Side-chain edits at the interface of a nanobody with an IrrE-like protein

The surface covered by the binder consisted of a loop, bearing a glutamate, a leucine and a tryptophan, and the helices around it. It belonged to an IrrE N-terminal-like domain-containing protein from Bacilli, and the binder was a nanobody of 126 residues. All structures and effects on binding described here were predicted by computation, and none was measured in a laboratory.

Target sequence: MLPNNVKVGGVNYTVEEVPHLIADQELWGQILMRDAKIQIDSSLGVDRKRQTLIHELTHAIFLEAGYKDQDEDMINRVSIVLHQVLQDNPSLFHSAVHIAEKFTMKKLKKRERMKL

Starting nanobody: QVQLVESGGGLVQAGGSLRLSCAASGRSVDIIVMGWYRQAPGKQRELVAAIGISGRTHYGDFVKGRFTISRGNAKNTVYLQMNSLSVEDTAVYYCAARYPFSPKGPWYDEKEMHYWGQGTQVTVSS

Here is the predicted structure of the unmutated complex.
């Protein structure tokens, strides 16, 4: 469901789901900047996991853009709006894999018509 | 993005009780970590009580069972029931909150709180 990795500014951030962030730390998620690692509590619902990932990626984006001292209120505000942008625009920038799947389906439909 | 409104402060006699409430409003409709911190004149601000998104609570050592933090039905509201008050409890009491995305430290740590109310005065008379 969530990606295992996200590249931010050329740095590969690992994404892992862990079972005890809420129980142990009262957190939905965290970013470990030294390790380039994002952890998300595995008990969250899908939409909350996505919200949490976008929040931590917003931290990563600002760090890789050179902002070491980050205002958490700004990160919260930006990440909430960014999450909504991505939800409202699910096809904003399609991956090459998604485009290739569309071409494959078109080829299969053409083959079916030409057999006749 | 989160606004916190405290109420319930005031003047009370030693040995008495007082109930503080704090309501969070803003863009978040989710359960957030909330807590109470206090600052007496000439002293540093210190943790009174905090309540996590799981409902777990944590209290400052000076509380000694006298105070109880709880959430209201609305989930974005917390209460601090203060019993057996003494003159040393006289301070400004601040409500504080954070989303559950903080990077490090104990979840109840003052440094992890990103939103703060204006504070409410509690004065305990002898």
């Amino acid at each position: 469901m969530l990606p295992n990795n996200v590249k931010v500014g050329g740095v590969n951030y690992t994404v892992e789901e862990v079972p005890h962030l809420i129980a142990d730390q009262e957190l939905w998620g965290q970013i470990l900047m030294r390790d380039a690692k994002i952890q998300i509590d595995s008990s969250l619902g899908v939409d909350r996991k996505r919200q949490t990932l976008i929040h931590e990626l917003t931290h990563a984006i600002f760090l890789e853009a050179g902002y070491k001292d980050q205002d958490e209120d700004m990160i919260n505000r930006v990440s909430i709006v960014l999450h909504q942008v991505l939800q409202d625009n699910p096809s904003l920038f399609h991956s090459a894999v998604h485009i290739a799947e569309k071409f494959t389906m078109k080829k299969l439909k053409k083959r079916e018509r030409m057999k006749l | 993005q989160v606004q916190l409104v405290e109420s319930g402060g005031g003047l009370v006699q030693a040995g008495g009780s007082l109930r503080l409430s704090c309501a969070a409003s803003g863009r978040s409709v989710d359960i957030i970590v909330m807590g109470w911190y206090r600052q007496a004149p000439g002293k540093q601000r210190e943790l009174v009580a905090a309540i996590g998104i799981s409902g777990r609570t944590h209290y400052g050592d000076f509380v000694k069972g006298r105070f109880t933090i709880s959430r209201g039905n609305a989930k974005n509201t917390v209460y601090l029931q203060m019993n057996s008050l003494s003159v040393e409890d006289t301070a400004v009491y601040y409500c504080a909150a954070r989303y559950p995305f903080s990077p490090k430290g104990p979840w109840y740590d003052e440094k992890e709180m990103h939103y703060w109310g204006q504070g409410t005065q509690v004065t305990v008379s002898s």

Numbering runs sequentially along each chain, rather than by an antibody scheme. At the start, the binder's CDR2 lay against target I22, A23, E26 and W28, while CDR1 reached target R48. CDR3 met both the target's Q25 to W28 stretch and its helical residues T52, H55, E72, D73 and N76. A script chose the edits, all in the binder, and each candidate was built from and compared with the best design so far.

1. The first candidate carried S54Y in CDR2, where serine had hydrogen-bonded to target E26 through both backbone and side chain. The edit was predicted to destabilize the complex. No reliable pose emerged, but tyrosine probably held its hydroxyl too far out to replace that of serine.

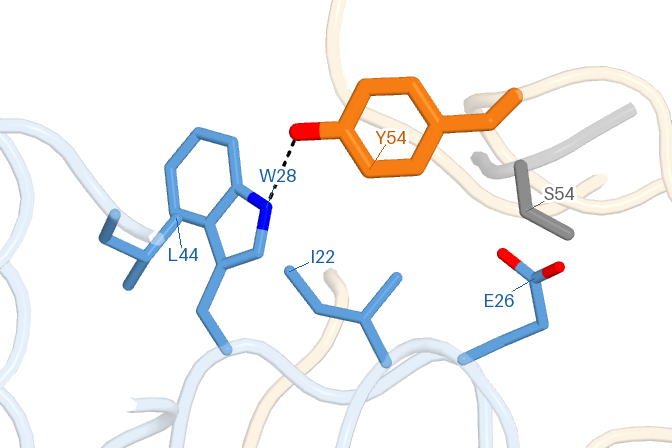
S54Y near target I22, E26, W28 and L44, with the old side chain in gray, the new one in orange and target residues in blue. Dashes in these pictures mark polar contacts in a single prediction; some don't hold up in repeat predictions, and the text doesn't count them.

2. D30S and S54K together replaced the CDR1 aspartate that formed a salt bridge with target R48 and the serine bonded to target E26. By the model, this candidate was less likely to bind, and its placement was uncertain. Although lysine complements glutamate in charge, that may not have compensated for disturbing the existing polar contacts.

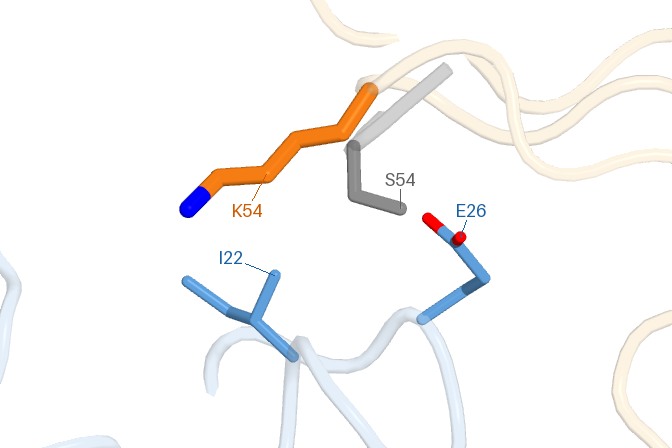
S54K beside target I22 and E26.

3. D30S was next paired with V33R, also in CDR1. The aspartate had been the partner of target R48, whereas the valine only grazed target E26. The pair was predicted to destabilize the complex, and no new contacts could be assigned with confidence. Either removing the salt bridge or introducing a long, charged side chain could have been responsible.

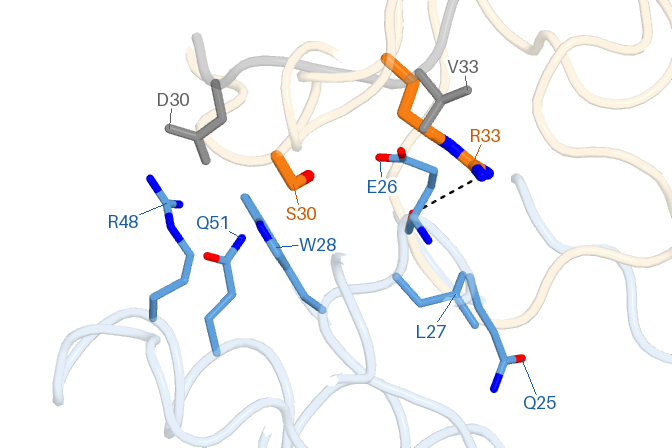
V33R and D30S with target Q25, E26, L27, W28, R48 and Q51.

4. P100D altered a CDR3 proline that rested against target L27 and W28 and shared a backbone hydrogen bond with the latter. The model judged this candidate far less likely to bind. It gave no dependable pose, though a carboxylate would plausibly be costly to strip of water beside these hydrophobic side chains.

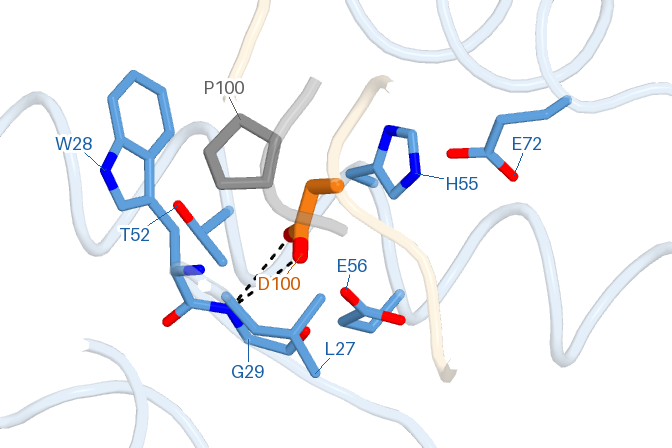
P100D among target L27, W28, G29, T52, H55, E56 and E72.

5. Two CDR3 edits, S102L and H114N, were made together. The serine had lightly touched target L27, G29 and Q30, and the histidine had lain against target E72. Destabilization of the complex was predicted, with the binding geometry unresolved. Leucine may have been too bulky, or asparagine a poorer neighbor for the glutamate.

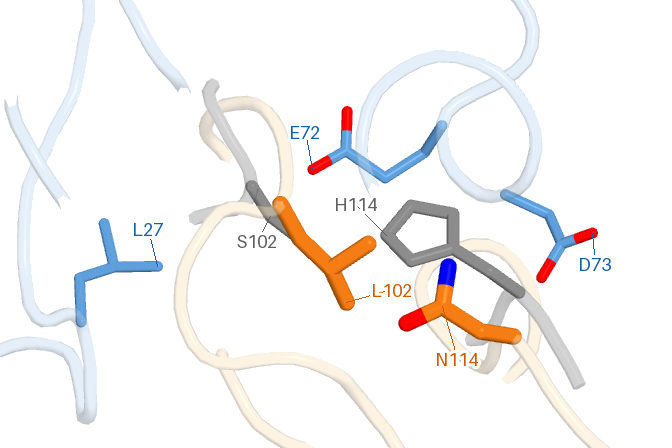
S102L and H114N near target L27, E72 and D73.

6. This candidate combined D30T, at the salt bridge to target R48, with F101L, at a CDR3 ring nestled against target W28, T52 and H55. It was less likely to bind, according to the model, which could not place it securely. Leucine may have filled the aromatic site less well, but the loss of the aspartate's charge could also have mattered.

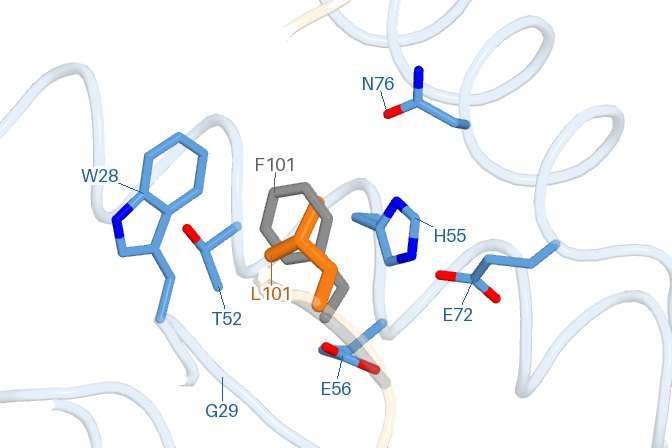
F101L with surrounding target residues, including W28, T52 and H55.

7. S54Y was combined with S102W, exchanging the serine bonded to target E26 and the serine that skimmed target L27, G29 and Q30. These edits were predicted to destabilize the complex greatly, and no trustworthy pose was found. Since S54Y alone had cost less, the tryptophan probably added a penalty, perhaps through crowding.

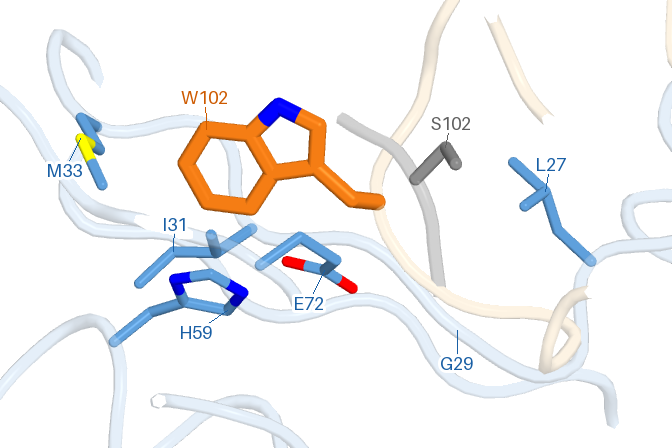
S102W near target L27, G29, I31, M33, H59 and E72.

8. G52Y placed an aromatic ring on a CDR2 glycine that had made only marginal contact with target E26. Binding became far less likely, by the model. The new contacts were uncertain, but there may have been too little room for a ring where CDR2 approached the glutamate.

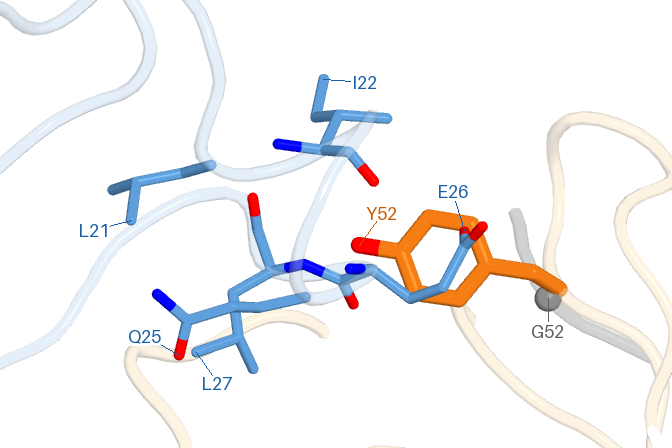
G52Y laid onto the earlier design's pose, with target L21, I22, Q25, E26 and L27.

9. G52S changed the same glycine near target E26, while I53L replaced an isoleucine that packed against target I22, E26 and W28 and bonded to E26 through its backbone. The combination was predicted to destabilize the complex. The new serine touched and hydrogen-bonded to target E26, binder I32 also met that residue, and binder D30 gained a hydrogen bond to target Q51. However, L53 held no steady target contact, and binder S54 lost its backbone bond to E26. The losses along CDR2 apparently outweighed the gains.

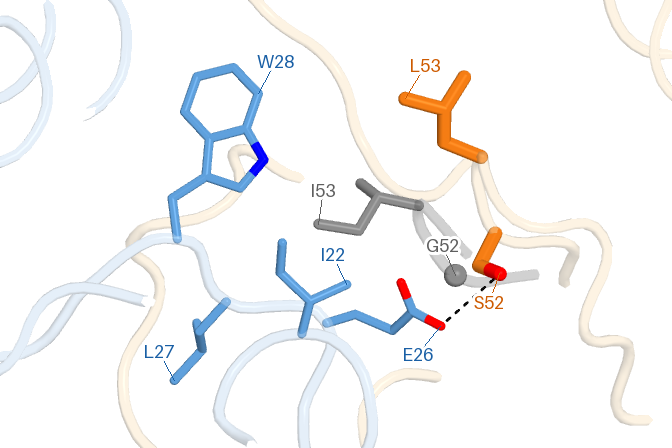
I53L and G52S beside target I22, E26, L27 and W28.

10. G52F put phenylalanine in place of the glycine bordering target E26. A large destabilization of the complex was predicted, without a well-defined pose. The agreement with G52Y suggested that the difficulty lay in the ring's bulk rather than in tyrosine's hydroxyl.

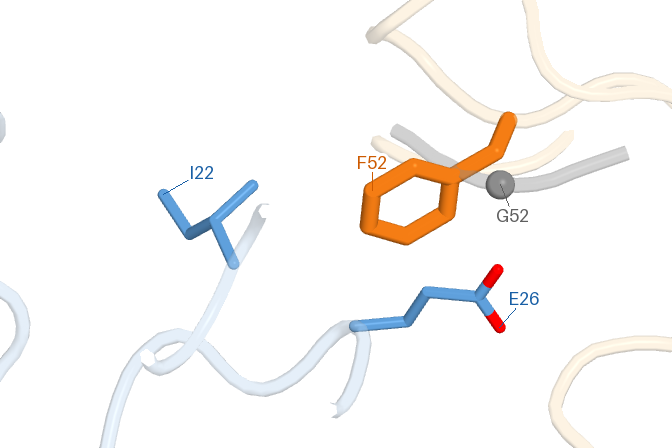
G52F with target I22 and E26.

11. I31L in CDR1 accompanied Y99L in CDR3. The isoleucine had scarcely reached target W28, and the tyrosine had rested on target N76. Together the edits were predicted to stabilize the complex, and both were carried forward in the best design so far. L31 now packed against W28, while L99 kept the contact with N76. Leucine's different branching may have fitted the tryptophan ring better, although neither edit was tested alone.

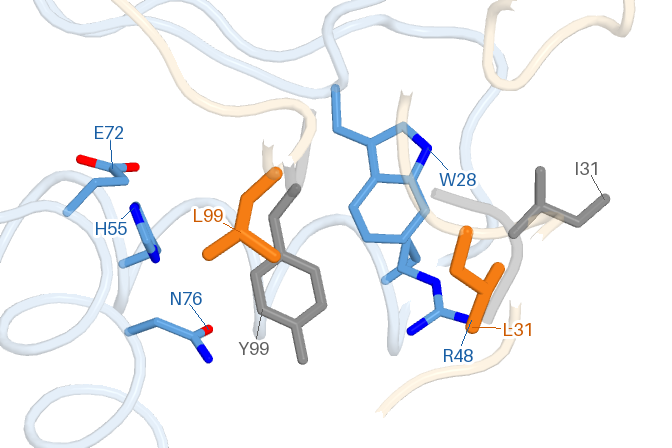
Y99L and I31L with target W28, R48, H55, E72 and N76.

12. I53N substituted an amide for the CDR2 isoleucine that contacted target I22, E26 and W28. By the model, the candidate was far less likely to bind than the best design so far, and its orientation remained in doubt. A polar group presumably suited this largely nonpolar patch poorly. The earlier candidate containing I53L hinted that shape mattered here as well.

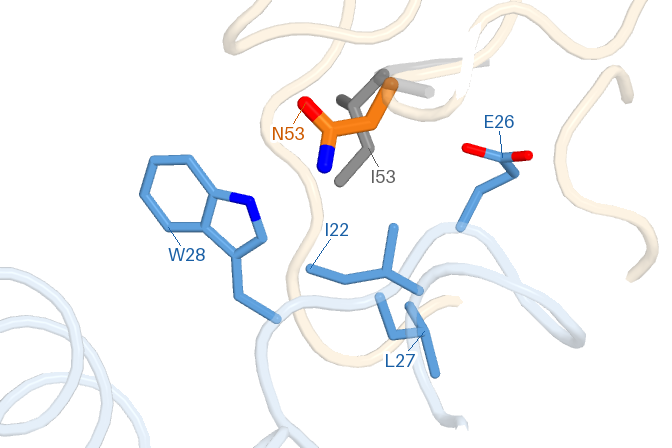
I53N near target I22, E26, L27 and W28.

13. P103L replaced a CDR3 proline that had no persistent contact with the target. The model found this candidate more likely to bind, and it became the best design so far. L103 lay against target Q25 and L27, suggesting that the longer nonpolar side chain covered surface beyond the reach of proline.

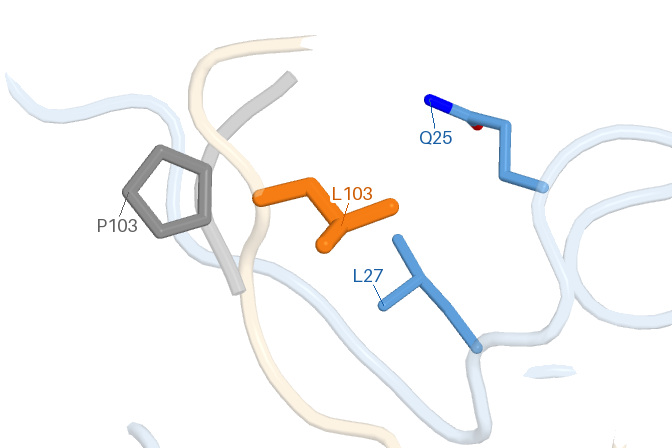
P103L beside target Q25 and L27.

14. S54G exchanged the CDR2 serine, still bonded to target E26 by backbone and hydroxyl, for glycine. This was predicted to destabilize the complex, and the serine was retained. Glycine preserved only the backbone bond, while binder I53 gained contact with target L27. As both smaller and larger replacements had fared worse, a hydroxyl on a short side chain appeared to be the useful feature.

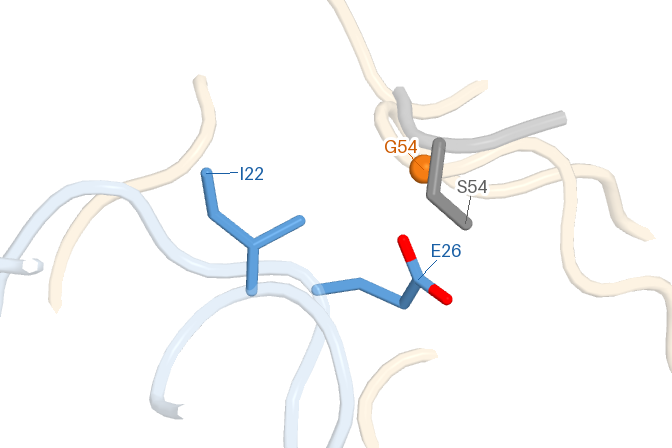
S54G with target I22 and E26.

15. I32V shortened a CDR1 side chain that made no steady contact with the target. The candidate was about as likely to bind as before, by the model, and the edit was not kept. Valine likewise stayed clear of the target, which probably explained the lack of effect.

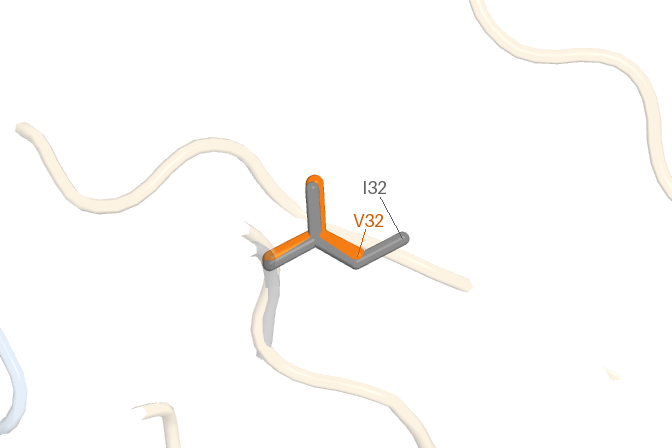
I32V, with no target residue close enough to be drawn.

16. P100V changed the CDR3 proline that, in the best design so far, packed against target W28 and shared a backbone hydrogen bond with it. The edit was predicted to stabilize the complex and was adopted. Valine kept both contacts, packed against target L27 and added a backbone bond to target G29. Binder S102 exchanged its own backbone bond with G29 for a hydrogen bond to target E72, while binder I53 and W107 lost their packing on target W28 and Q25, respectively. Valine may have suited this position because it offers the backbone NH that proline lacks while remaining nonpolar, unlike aspartate.

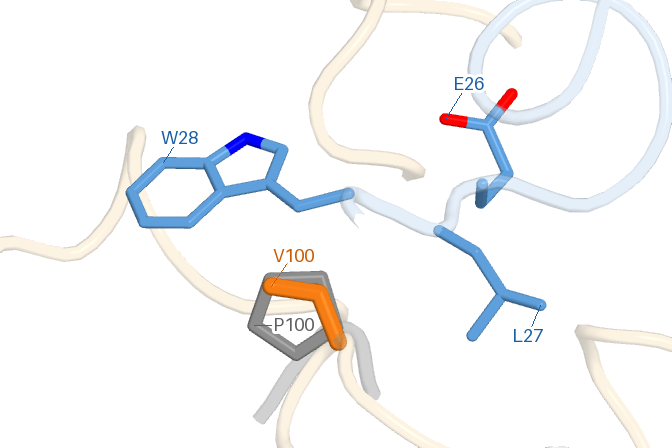
P100V beside target E26, L27 and W28.

The best design overall carried I31L, Y99L, P100V and P103L. By the model, it was far more likely to bind than the starting nanobody, although its interface was predicted with only moderate confidence.

Final nanobody: QVQLVESGGGLVQAGGSLRLSCAASGRSVDLIVMGWYRQAPGKQRELVAAIGISGRTHYGDFVKGRFTISRGNAKNTVYLQMNSLSVEDTAVYYCAARLVFSLKGPWYDEKEMHYWGQGTQVTVSS

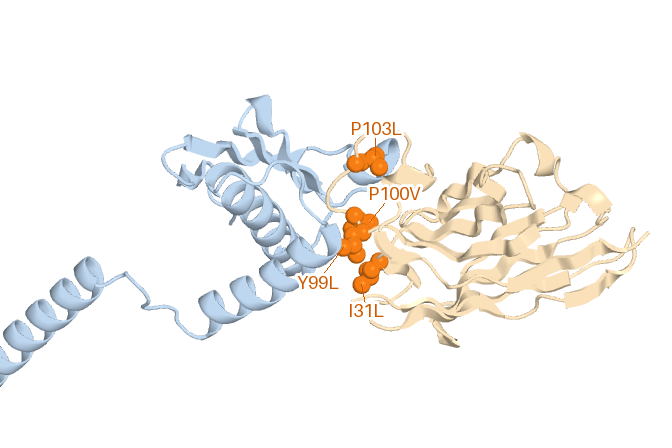
The whole final complex, with the target in pale blue, the binder in pale orange and the side chains that differ from the start as orange spheres.

Taken together, the predictions favored a binder that covered target L27 and W28 with nonpolar side chains. Valine at binder position 100 combined such packing with backbone hydrogen bonds, and leucine at 103 extended the covered surface. Leucines at 31 and 99, favored as a pair, met target W28 and the helix bearing E72 and N76, respectively. The aromatic ring of binder F101 lay against target W28, T52 and H55.

Target E26 called for closely fitted polar partners. Here the predictions favored glycine at binder position 52, isoleucine at 53 for its packing and backbone bond, and serine at 54 for its hydroxyl. In the final model, binder R56 formed a salt bridge with E26, and binder R98 bonded to the target backbone there. Along the helix, binder S102 and H114 met target E72, binder Y115 bonded to target D73, and binder Q1 bonded to target R77.

The changes to avoid, by these predictions, were aromatic bulk at binder position 52, a polar amide at 53, replacement of the serine at 54 and a negative charge at 100. Large residues at 102 and the edits at 30, 33, 101 and 114 were disfavored only in combinations, so the case against each was weaker, particularly for binder D30, whose salt bridge was absent from the final interface.